The binder covers a patch of the toxin CcdB made of an arginine-rich loop, a small hydrophobic surface and a short, charged stretch of helix.

Target sequence: MAQFNLYRNRNPRSQEDIPLLLDVQSELLDSLKTRMVIPLSRSQSLQGISRLTPKVTFDEIDYLLLTPQMAGISSRDLGEPVGSLAHLRGEIIAAIDLLITGI

Starting antibody Fv: VH: EVQLVESGGGLVQPGGSLRLSCVASGFTVNSVDMNWVRQAPGKGLEWLSYIIAGMNFKYYADSVKGRFTISRDNAKNSMYLQMNSLRAEDTAVYYCVRDRDYNIPDPGEEPIASWGQGTLVTVSS VL: DIVMTQSPLSLPVTPGEPASISCRSSQSLKNDDDDYLDWYLQKPGQSPQLLIYLASNRASGVPDRFSGSGSGTDFTLKISRVEAEDVGVYYCMQLSPSSTFGQGTRLEIK

Predicted structure:
């Protein structure tokens, strides 16, 4: 697993609202049975000007990174990655830092 | 061993309120999708609500939307169903349900789905 | 909501004989090559238990005399040889934001 891999949300109950999950957990912690993920939403009422909830683009589709909804989920709930947001590491880490530390 | 224990059922008058509790053991309630399902006496199963693992996304059946609220308390490893504006048709056994895993990455792993024993709610004058 | 229709609603069976239960949905349950339909058994006096997930996969501890098949809108649960312990009500369930169960099929021994 690699930090900032994207996974398709395979839960049929939530995948329309939350199509993608972003893995933000360090590779140093790959032995844990859970992964910390941030959901990506397709909501058209995006607040993309927030550093806490930045707008990200993947495969020409805009998503909102719902940083405050960060959660640990079972590693078994993740399949094969569909891509990576590693090129947006700076924005992602800044959002997480703002959530946790306020800076 | 996974266990789910519902409580808080009982007799309540129409228009009243009741809060059901589900205490989980053998897993962390925040790490899996959790559901409420009910079964009226002599009737089939009716799915009511779920809360997504680790997230504050909640879904409700139309029959209970606006009256029932699902919630989770991670410190107590518990799930709740707040039921308001109760009606006679809400009389049922209410089950707490741990969902099976939907995203299984490895061949040969089996999903886990667990149901509690249920708690009876009777709405009657 | 997606309507799930089971047939038959009552199924008396002689022990050792096969049984078949149909479940039809008002909309396709196929999503990304998977059919999101599960089968449950509720034995008398017990909570429901998962038998089949994703239309055709047996859950842990389920005997191989149980099998699921079908795709899209038409699904079947088969029991190759009914045993006394198989008595109960069988439900199909579709998985969507507004998940729904079929009406149930009561299997009884003649």
């Amino acid at each position: 697993m690699a930090q900032f891999n994207l996974y398709r949300n395979r839960n049929p109950r939530s995948q329309e609202d939350i199509p993608l999950l972003l893995d933000v957990q360090s590779e140093l912690l790959d032995s844990l049975k859970t992964r910390m993920v941030i959901p990506l939403s397709r909501s058209q009422s995006l607040q993309g000007i927030s550093r806490l909830t930045p707008k990200v683009t993947f495969d020409e589709i805009d998503y909102l990174l719902l940083t405050p909804q960060m959660a640990g989920i079972s590693s078994r709930d993740l399949g094969e990655p569909v891509g990576s947001l590693a090129h947006l590491r700076g924005e992602i880490i800044a959002a997480i830092d703002l959530l946790i530390t306020g800076i | 061993e996974v266990q789910l224990v519902e409580s808080g059922g009982g007799l309540v008058q129409p228009g009243g309120s009741l809060r059901l509790s589900c205490v989980a053991s053998g897993f962390t309630v925040n790490s899996v999708d959790m559901n409420w399902v009910r079964q009226a006496p002599g009737k089939g199963l009716e799915w009511l609500s779920y809360i997504i693992a680790g997230m504050n996304f909640k879904y409700y059946a139309d029959s209970v939307k606006g009256r029932f609220t699902i919630s989770r308390d991670n410190a107590k490893n518990s799930m709740y169903l707040q039921m308001n504006s109760l009606r006679a048709e809400d009389t049922a056994v209410y089950y707490c349900v741990r969902d099976r895993d939907y995203n299984i990455p490895d061949p040969g792993e089996e999903p886990i789905a667990s149901w509690g024993q249920g708690t009876l709610v009777t709405v009657s004058s | 909501d997606i309507v799930m229709t089971q047939s038959p609603l009552s199924l008396p069976v002689t022990p050792g004989e096969p049984a078949s239960i149909s479940c039809r949905s008002s909309q396709s349950l196929k999503n990304d090559d998977d059919d999101y339909l599960d089968w449950y058994l509720q034995k008398p006096g017990q909570s429901p238990q998962l038998l089949i997930y994703l239309a055709s996969n047996r859950a842990s501890g389920v005997p191989d005399r149980f099998s699921g098949s079908g795709s899209g809108t038409d699904f079947t649960l088969k029991i190759s040889r009914v045993e006394a312990e198989d008595v109960g009500v069988y439900y199909c369930m579709q998985l969507s934001p507004s998940s729904t169960f079929g009406q149930g099929t009561r299997l009884e021994i003649k």

All structures and outcomes here come from computation, and none from measurement. Binder residues are marked heavy or light, and unmarked residues belong to CcdB. Numbering is sequential along each chain. Each candidate is compared with the reference, the best design so far, and its mutations are carried forward only if it becomes the new reference.

## Candidate 1

Heavy Ile112 has no steady target contact, while light Tyr36 hydrogen-bonds to the Arg10 backbone and rests on Pro12. What happens to predicted binding with heavy Ile112Val + light Tyr36Gly?

Prediction: Binding decreases. No reliable pose emerges. Losing the tyrosine's ring and hydroxyl is the likelier cause, though neither mutation is tested alone.

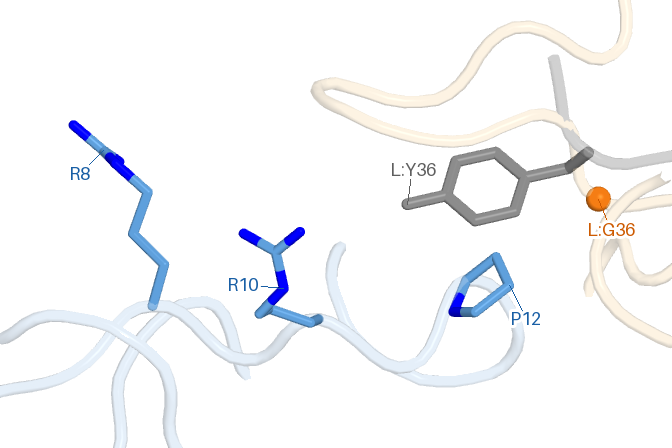
Light Tyr36Gly near Arg8, Arg10 and Pro12, with the old side chain gray, the new orange and target residues blue. These views use one predicted model apiece and draw its polar contacts as dashes; only those that persist from model to model count as bonds in the text.

## Candidate 2

Heavy Phe57 lies against Ile18 and Leu66, and light Leu95 against Pro12. Is heavy Phe57Leu + light Leu95Tyr likely to hurt the interaction?

Prediction: No, it probably stays the same. The new leucine meets Ile18 and Gln69, and the tyrosine covers Pro12 and Arg13. Contacts shift around heavy Asn103, but both mutated sites seem to keep adequate packing.

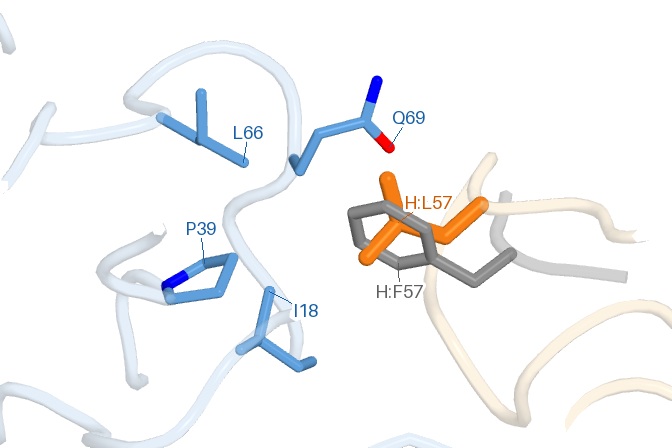
Heavy Phe57Leu beside Ile18, Pro39, Leu66 and Gln69.

## Candidate 3

Heavy Glu109, in CDR-H3, lies along Arg76 and forms a salt bridge with it. What does heavy Glu109Asp do to modelled affinity?

Prediction: Nothing meaningful. The shorter acid loses steady contact with the target, suggesting that this bridge contributes little.

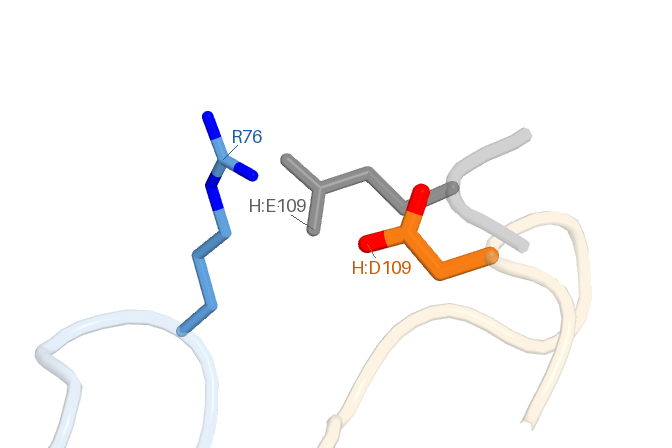
Heavy Glu109Asp near Arg76.

## Candidate 4

Heavy Asn103 touches Arg10 and Asp77 and hydrogen-bonds to both backbones. Does heavy Asn103Ser lose or gain predicted affinity?

Prediction: Neither. Serine only grazes Arg76 and Asp77. The amide's hydrogen bonds may do little more than repay the cost of shedding water.

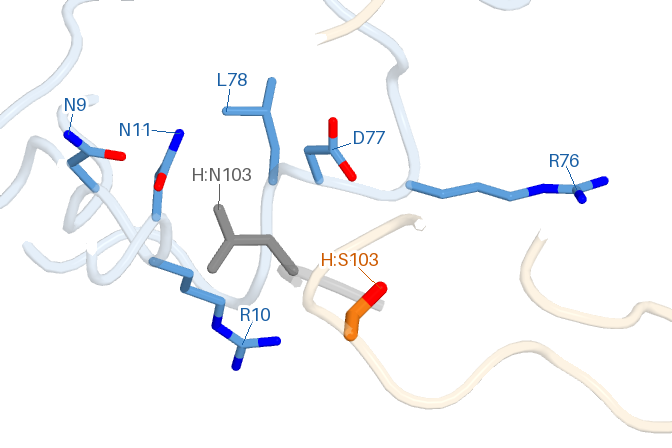
Heavy Asn103Ser among Arg10, Asn11, Arg76 and Asp77.

## Candidate 5

Heavy Asp99, in CDR-H3, forms a salt bridge with Arg13, and light Ser96, in CDR-L3, brushes Pro12 and Arg13. What does heavy Asp99Phe + light Ser96Gly do to computed affinity?

Prediction: It raises it greatly, and this becomes the reference. Phenylalanine only skims Arg13, and glycine keeps the serine's faint contacts. Heavy Tyr102 gains packing against Arg10, while heavy Asn103 trades several contacts for a new hydrogen bond to Asp77. These changes do not explain so large a gain. Replacing a partly buried charge or freeing the light loop could help, but neither mutation can be credited alone.

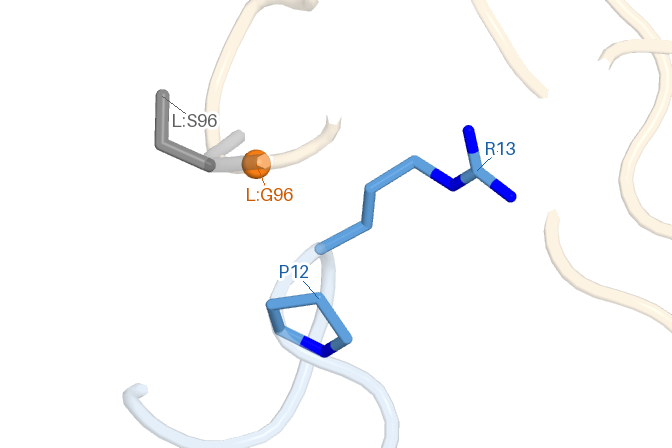
Light Ser96Gly beside Pro12 and Arg13.

## Candidate 6

Light Ser99, in CDR-L3, makes only slight contact with Arg13 in this reference. What happens to predicted binding with light Ser99Gly?

Prediction: Binding decreases. Glycine has no steady target contact. The small polar side chain may help seat Arg13 or hold its own loop in shape.

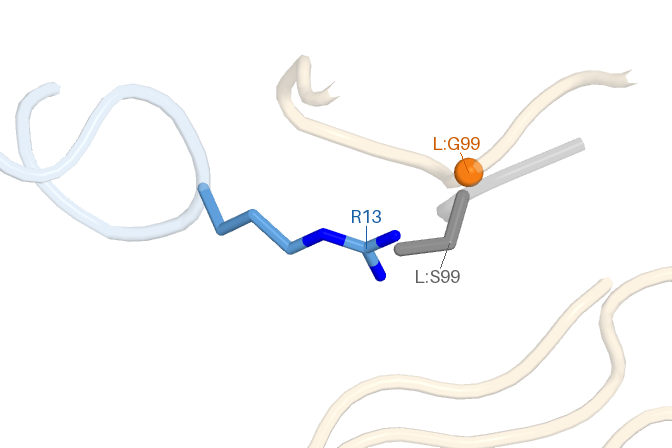
Light Ser99Gly near Arg13.

## Candidate 7

Heavy Asp33 hydrogen-bonds to Asn11 and holds Arg13 through packing and a salt bridge, while heavy Phe99 skims that arginine. Is heavy Asp33His + heavy Phe99Trp likely to hurt the interaction?

Prediction: Yes, severely. The complex cannot be modelled with confidence. Removing a countercharge while adding bulk plausibly spoils the space around Arg13, though each mutation's share is unknown.

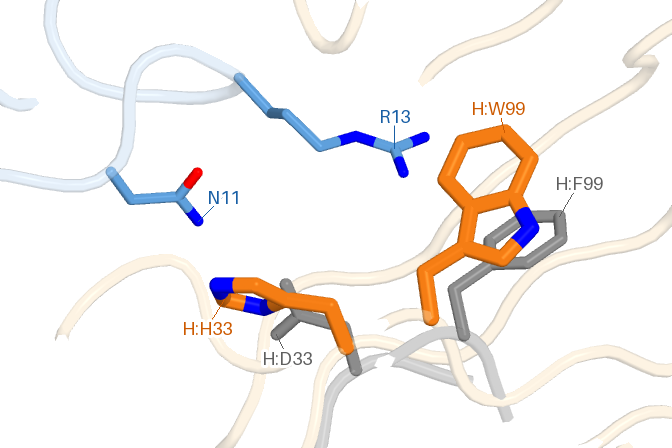
Heavy Asp33His + heavy Phe99Trp around Asn11 and Arg13.

## Candidate 8

Light Leu95 now sits just within reach of Pro12 and Arg13. What does light Leu95Thr do to modelled affinity?

Prediction: Affinity holds steady. Threonine keeps the same glancing contacts. Together with the earlier tyrosine, this suggests a position tolerant of varied size and polarity.

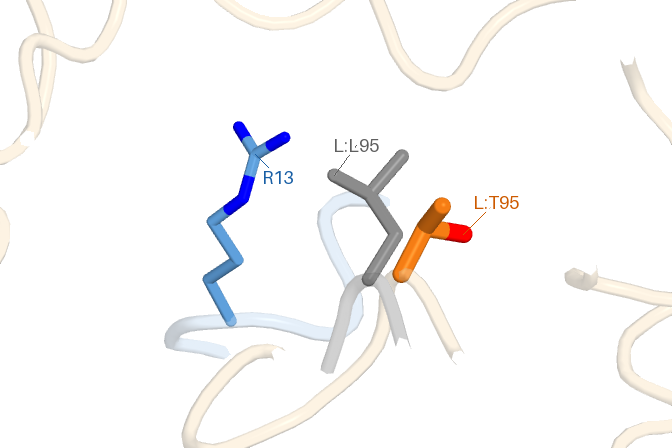
Light Leu95Thr beside Arg13.

## Candidate 9

Heavy Asn56, in CDR-H2, hydrogen-bonds to Gln69 through its own backbone. Does heavy Asn56Ser lose or gain predicted affinity?

Prediction: Neither gain nor loss. Serine makes the same bond, presumably because a main-chain contact asks little of the side chain.

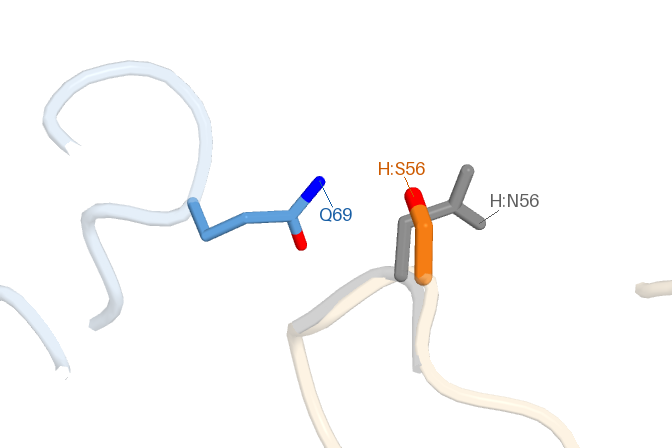
Heavy Asn56Ser beside Gln69.

## Candidate 10

Heavy Phe99 grazes Arg13, and heavy Tyr102 spreads over Arg10, Asn11 and Pro12. What does heavy Phe99Glu + heavy Tyr102Val do to computed affinity?

Prediction: It reduces it. Glutamate forms a salt bridge with Arg13, and light Asp34 gains one with Arg10, but valine reaches only Asn11. The new charge pairs apparently cannot make up for losing one or both aromatic rings.

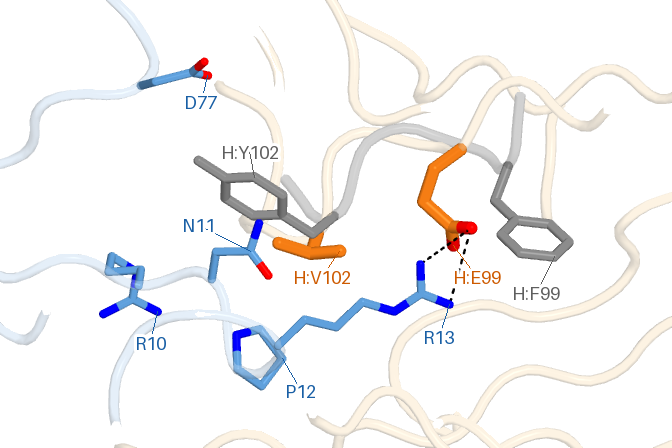
Heavy Phe99Glu + heavy Tyr102Val with Arg10, Asn11, Pro12, Arg13 and Asp77.

## Candidate 11

Heavy Tyr102, in CDR-H3, covers the target loop from Arg10 to Pro12. What happens to predicted binding with heavy Tyr102Trp?

Prediction: Binding increases, and this becomes the reference. Tryptophan keeps those contacts and also reaches Asp77. Light Asn31 gains a hydrogen bond to the Arg10 backbone and settles against Pro12. The broader indole ring probably helps by spanning both loop and helix.

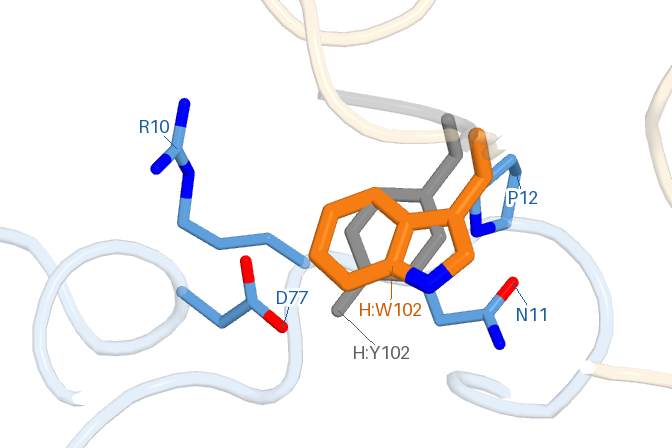
Heavy Tyr102Trp with Arg10, Asn11, Pro12 and Asp77.

## Candidate 12

Light Ser99 now hydrogen-bonds to Arg13. Is light Ser99Thr likely to hurt the interaction?

Prediction: Yes, it likely does. Threonine keeps the bond, but heavy Tyr59 loses its packing against Ser14. Since glycine also fares worse, the site may need a hydroxyl yet lack room for an extra methyl group.

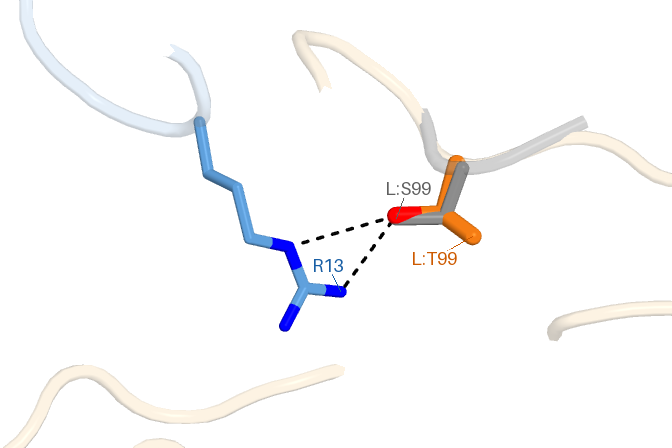
Light Ser99Thr beside Arg13.

## Candidate 13

Heavy Met55 rests on Pro39 and Ala71, and heavy Trp102 on Arg10, Asn11, Pro12 and Asp77. Does heavy Met55Leu + heavy Trp102Tyr lose or gain predicted affinity?

Prediction: It loses affinity. Leucine merely brushes Ile18, Gln69 and Ala71, tyrosine gives up Asp77, and hydrogen bonds from heavy Asn35, heavy Asn56 and light Asn31 disappear. Undoing candidate 11 probably explains at least part of the loss, leaving the leucine's effect uncertain.

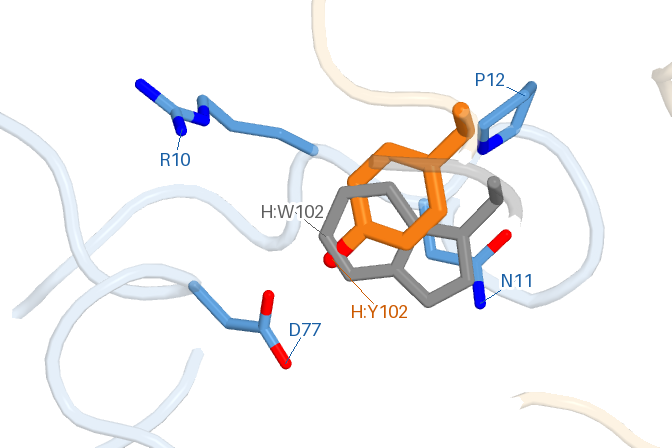
Heavy Trp102Tyr with Arg10, Asn11, Pro12 and Asp77.

## Candidate 14

Heavy Asn30 makes no lasting target contact, and heavy Pro105 just reaches Arg76. What does heavy Asn30Arg + heavy Pro105Arg do to modelled affinity?

Prediction: It lowers it. Heavy Arg30 finds no steady partner, while heavy Arg105 forms a salt bridge with Asp77. Heavy Asn103 gains a bond to the Arg76 backbone, and heavy Tyr59 slips off Ser14. Losing proline's rigidity, or adding positive charge near an arginine-rich surface, may outweigh the new bonds.

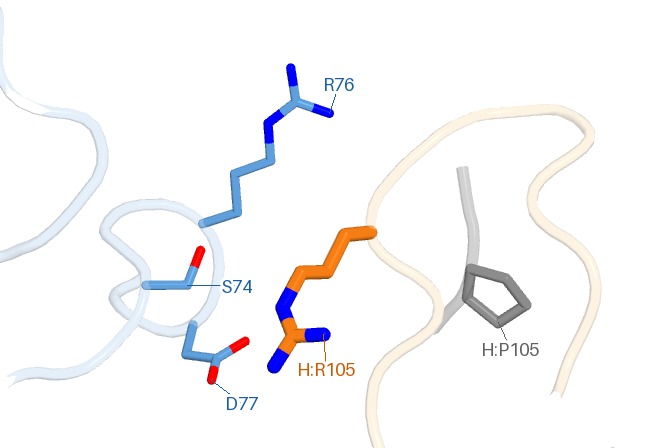
Heavy Pro105Arg near Ser74, Arg76 and Asp77, with the old binder laid onto the new pose.

## Candidate 15

Heavy Glu109 still pairs with Arg76 in the current reference. What does heavy Glu109Asp do to computed affinity here?

Prediction: It leaves it about the same. Aspartate again falls out of contact, so the bridge appears dispensable in both backgrounds.

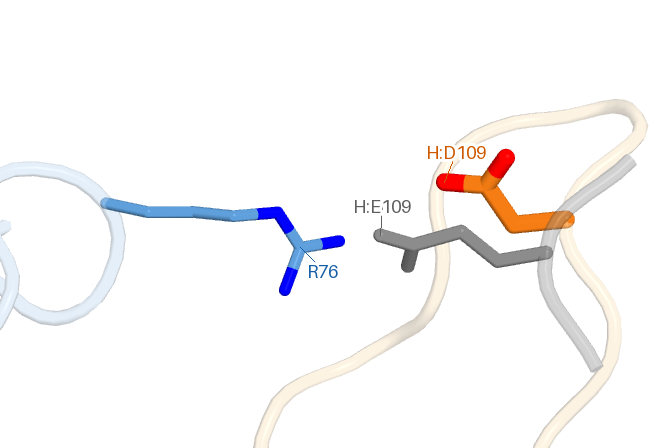
Heavy Glu109Asp near Arg76.

## Candidate 16

In CDR-H2, heavy Tyr50 lies against Arg13 and hydrogen-bonds to its backbone, while heavy Phe57 nestles among Ile18, Pro39, Leu66 and Gln69. What happens to predicted binding with heavy Tyr50Lys + heavy Phe57Val?

Prediction: Binding decreases sharply, and no trustworthy pose remains. Lysine would put positive charge beside Arg13, and valine would fill less of the hydrophobic patch. Either or both could be responsible.

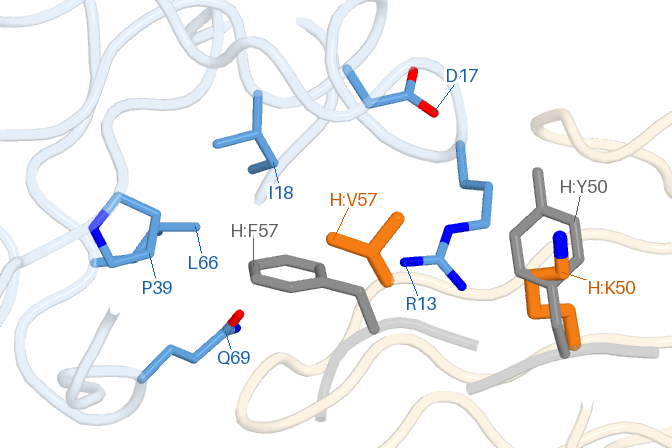
Heavy Tyr50Lys + heavy Phe57Val with Arg13, Asp17, Ile18, Pro39, Leu66 and Gln69.

## What the target wants

The best design is candidate 11, which carries heavy Asp99Phe + heavy Tyr102Trp + light Ser96Gly. It is predicted to bind far better than the start, with moderate confidence in the interface.

Final sequence: VH: EVQLVESGGGLVQPGGSLRLSCVASGFTVNSVDMNWVRQAPGKGLEWLSYIIAGMNFKYYADSVKGRFTISRDNAKNSMYLQMNSLRAEDTAVYYCVRFRDWNIPDPGEEPIASWGQGTLVTVSS VL: DIVMTQSPLSLPVTPGEPASISCRSSQSLKNDDDDYLDWYLQKPGQSPQLLIYLASNRASGVPDRFSGSGSGTDFTLKISRVEAEDVGVYYCMQLGPSSTFGQGTRLEIK

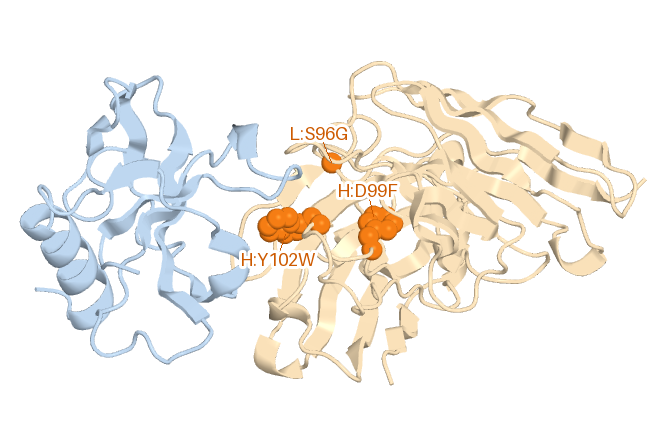
The final complex, with CcdB pale blue, the binder pale orange and side chains that differ from the start as orange spheres.

The predictions favor a broad aromatic at heavy 102, where tryptophan covers Arg10 to Pro12 and reaches Asp77. Around Arg13, they favor keeping the acid of heavy Asp33, the ring of heavy Tyr50 and the small hydroxyl side chain of light Ser99, with heavy Asn35 adding a hydrogen bond. Heavy Phe99 and light Gly96 are favored as a pair. Hydrophobic heavy Met55 and heavy Phe57 cover the patch around Pro39.

Heavy 56, 103 and 109 and light 95 tolerate the replacements tried. The predictions argue against glycine or threonine at light 99 and, from paired mutations only, against stripping the ring from light Tyr36, crowding Arg13 or adding positive charge. Overall, they favor close fit against the target loop over extra salt bridges.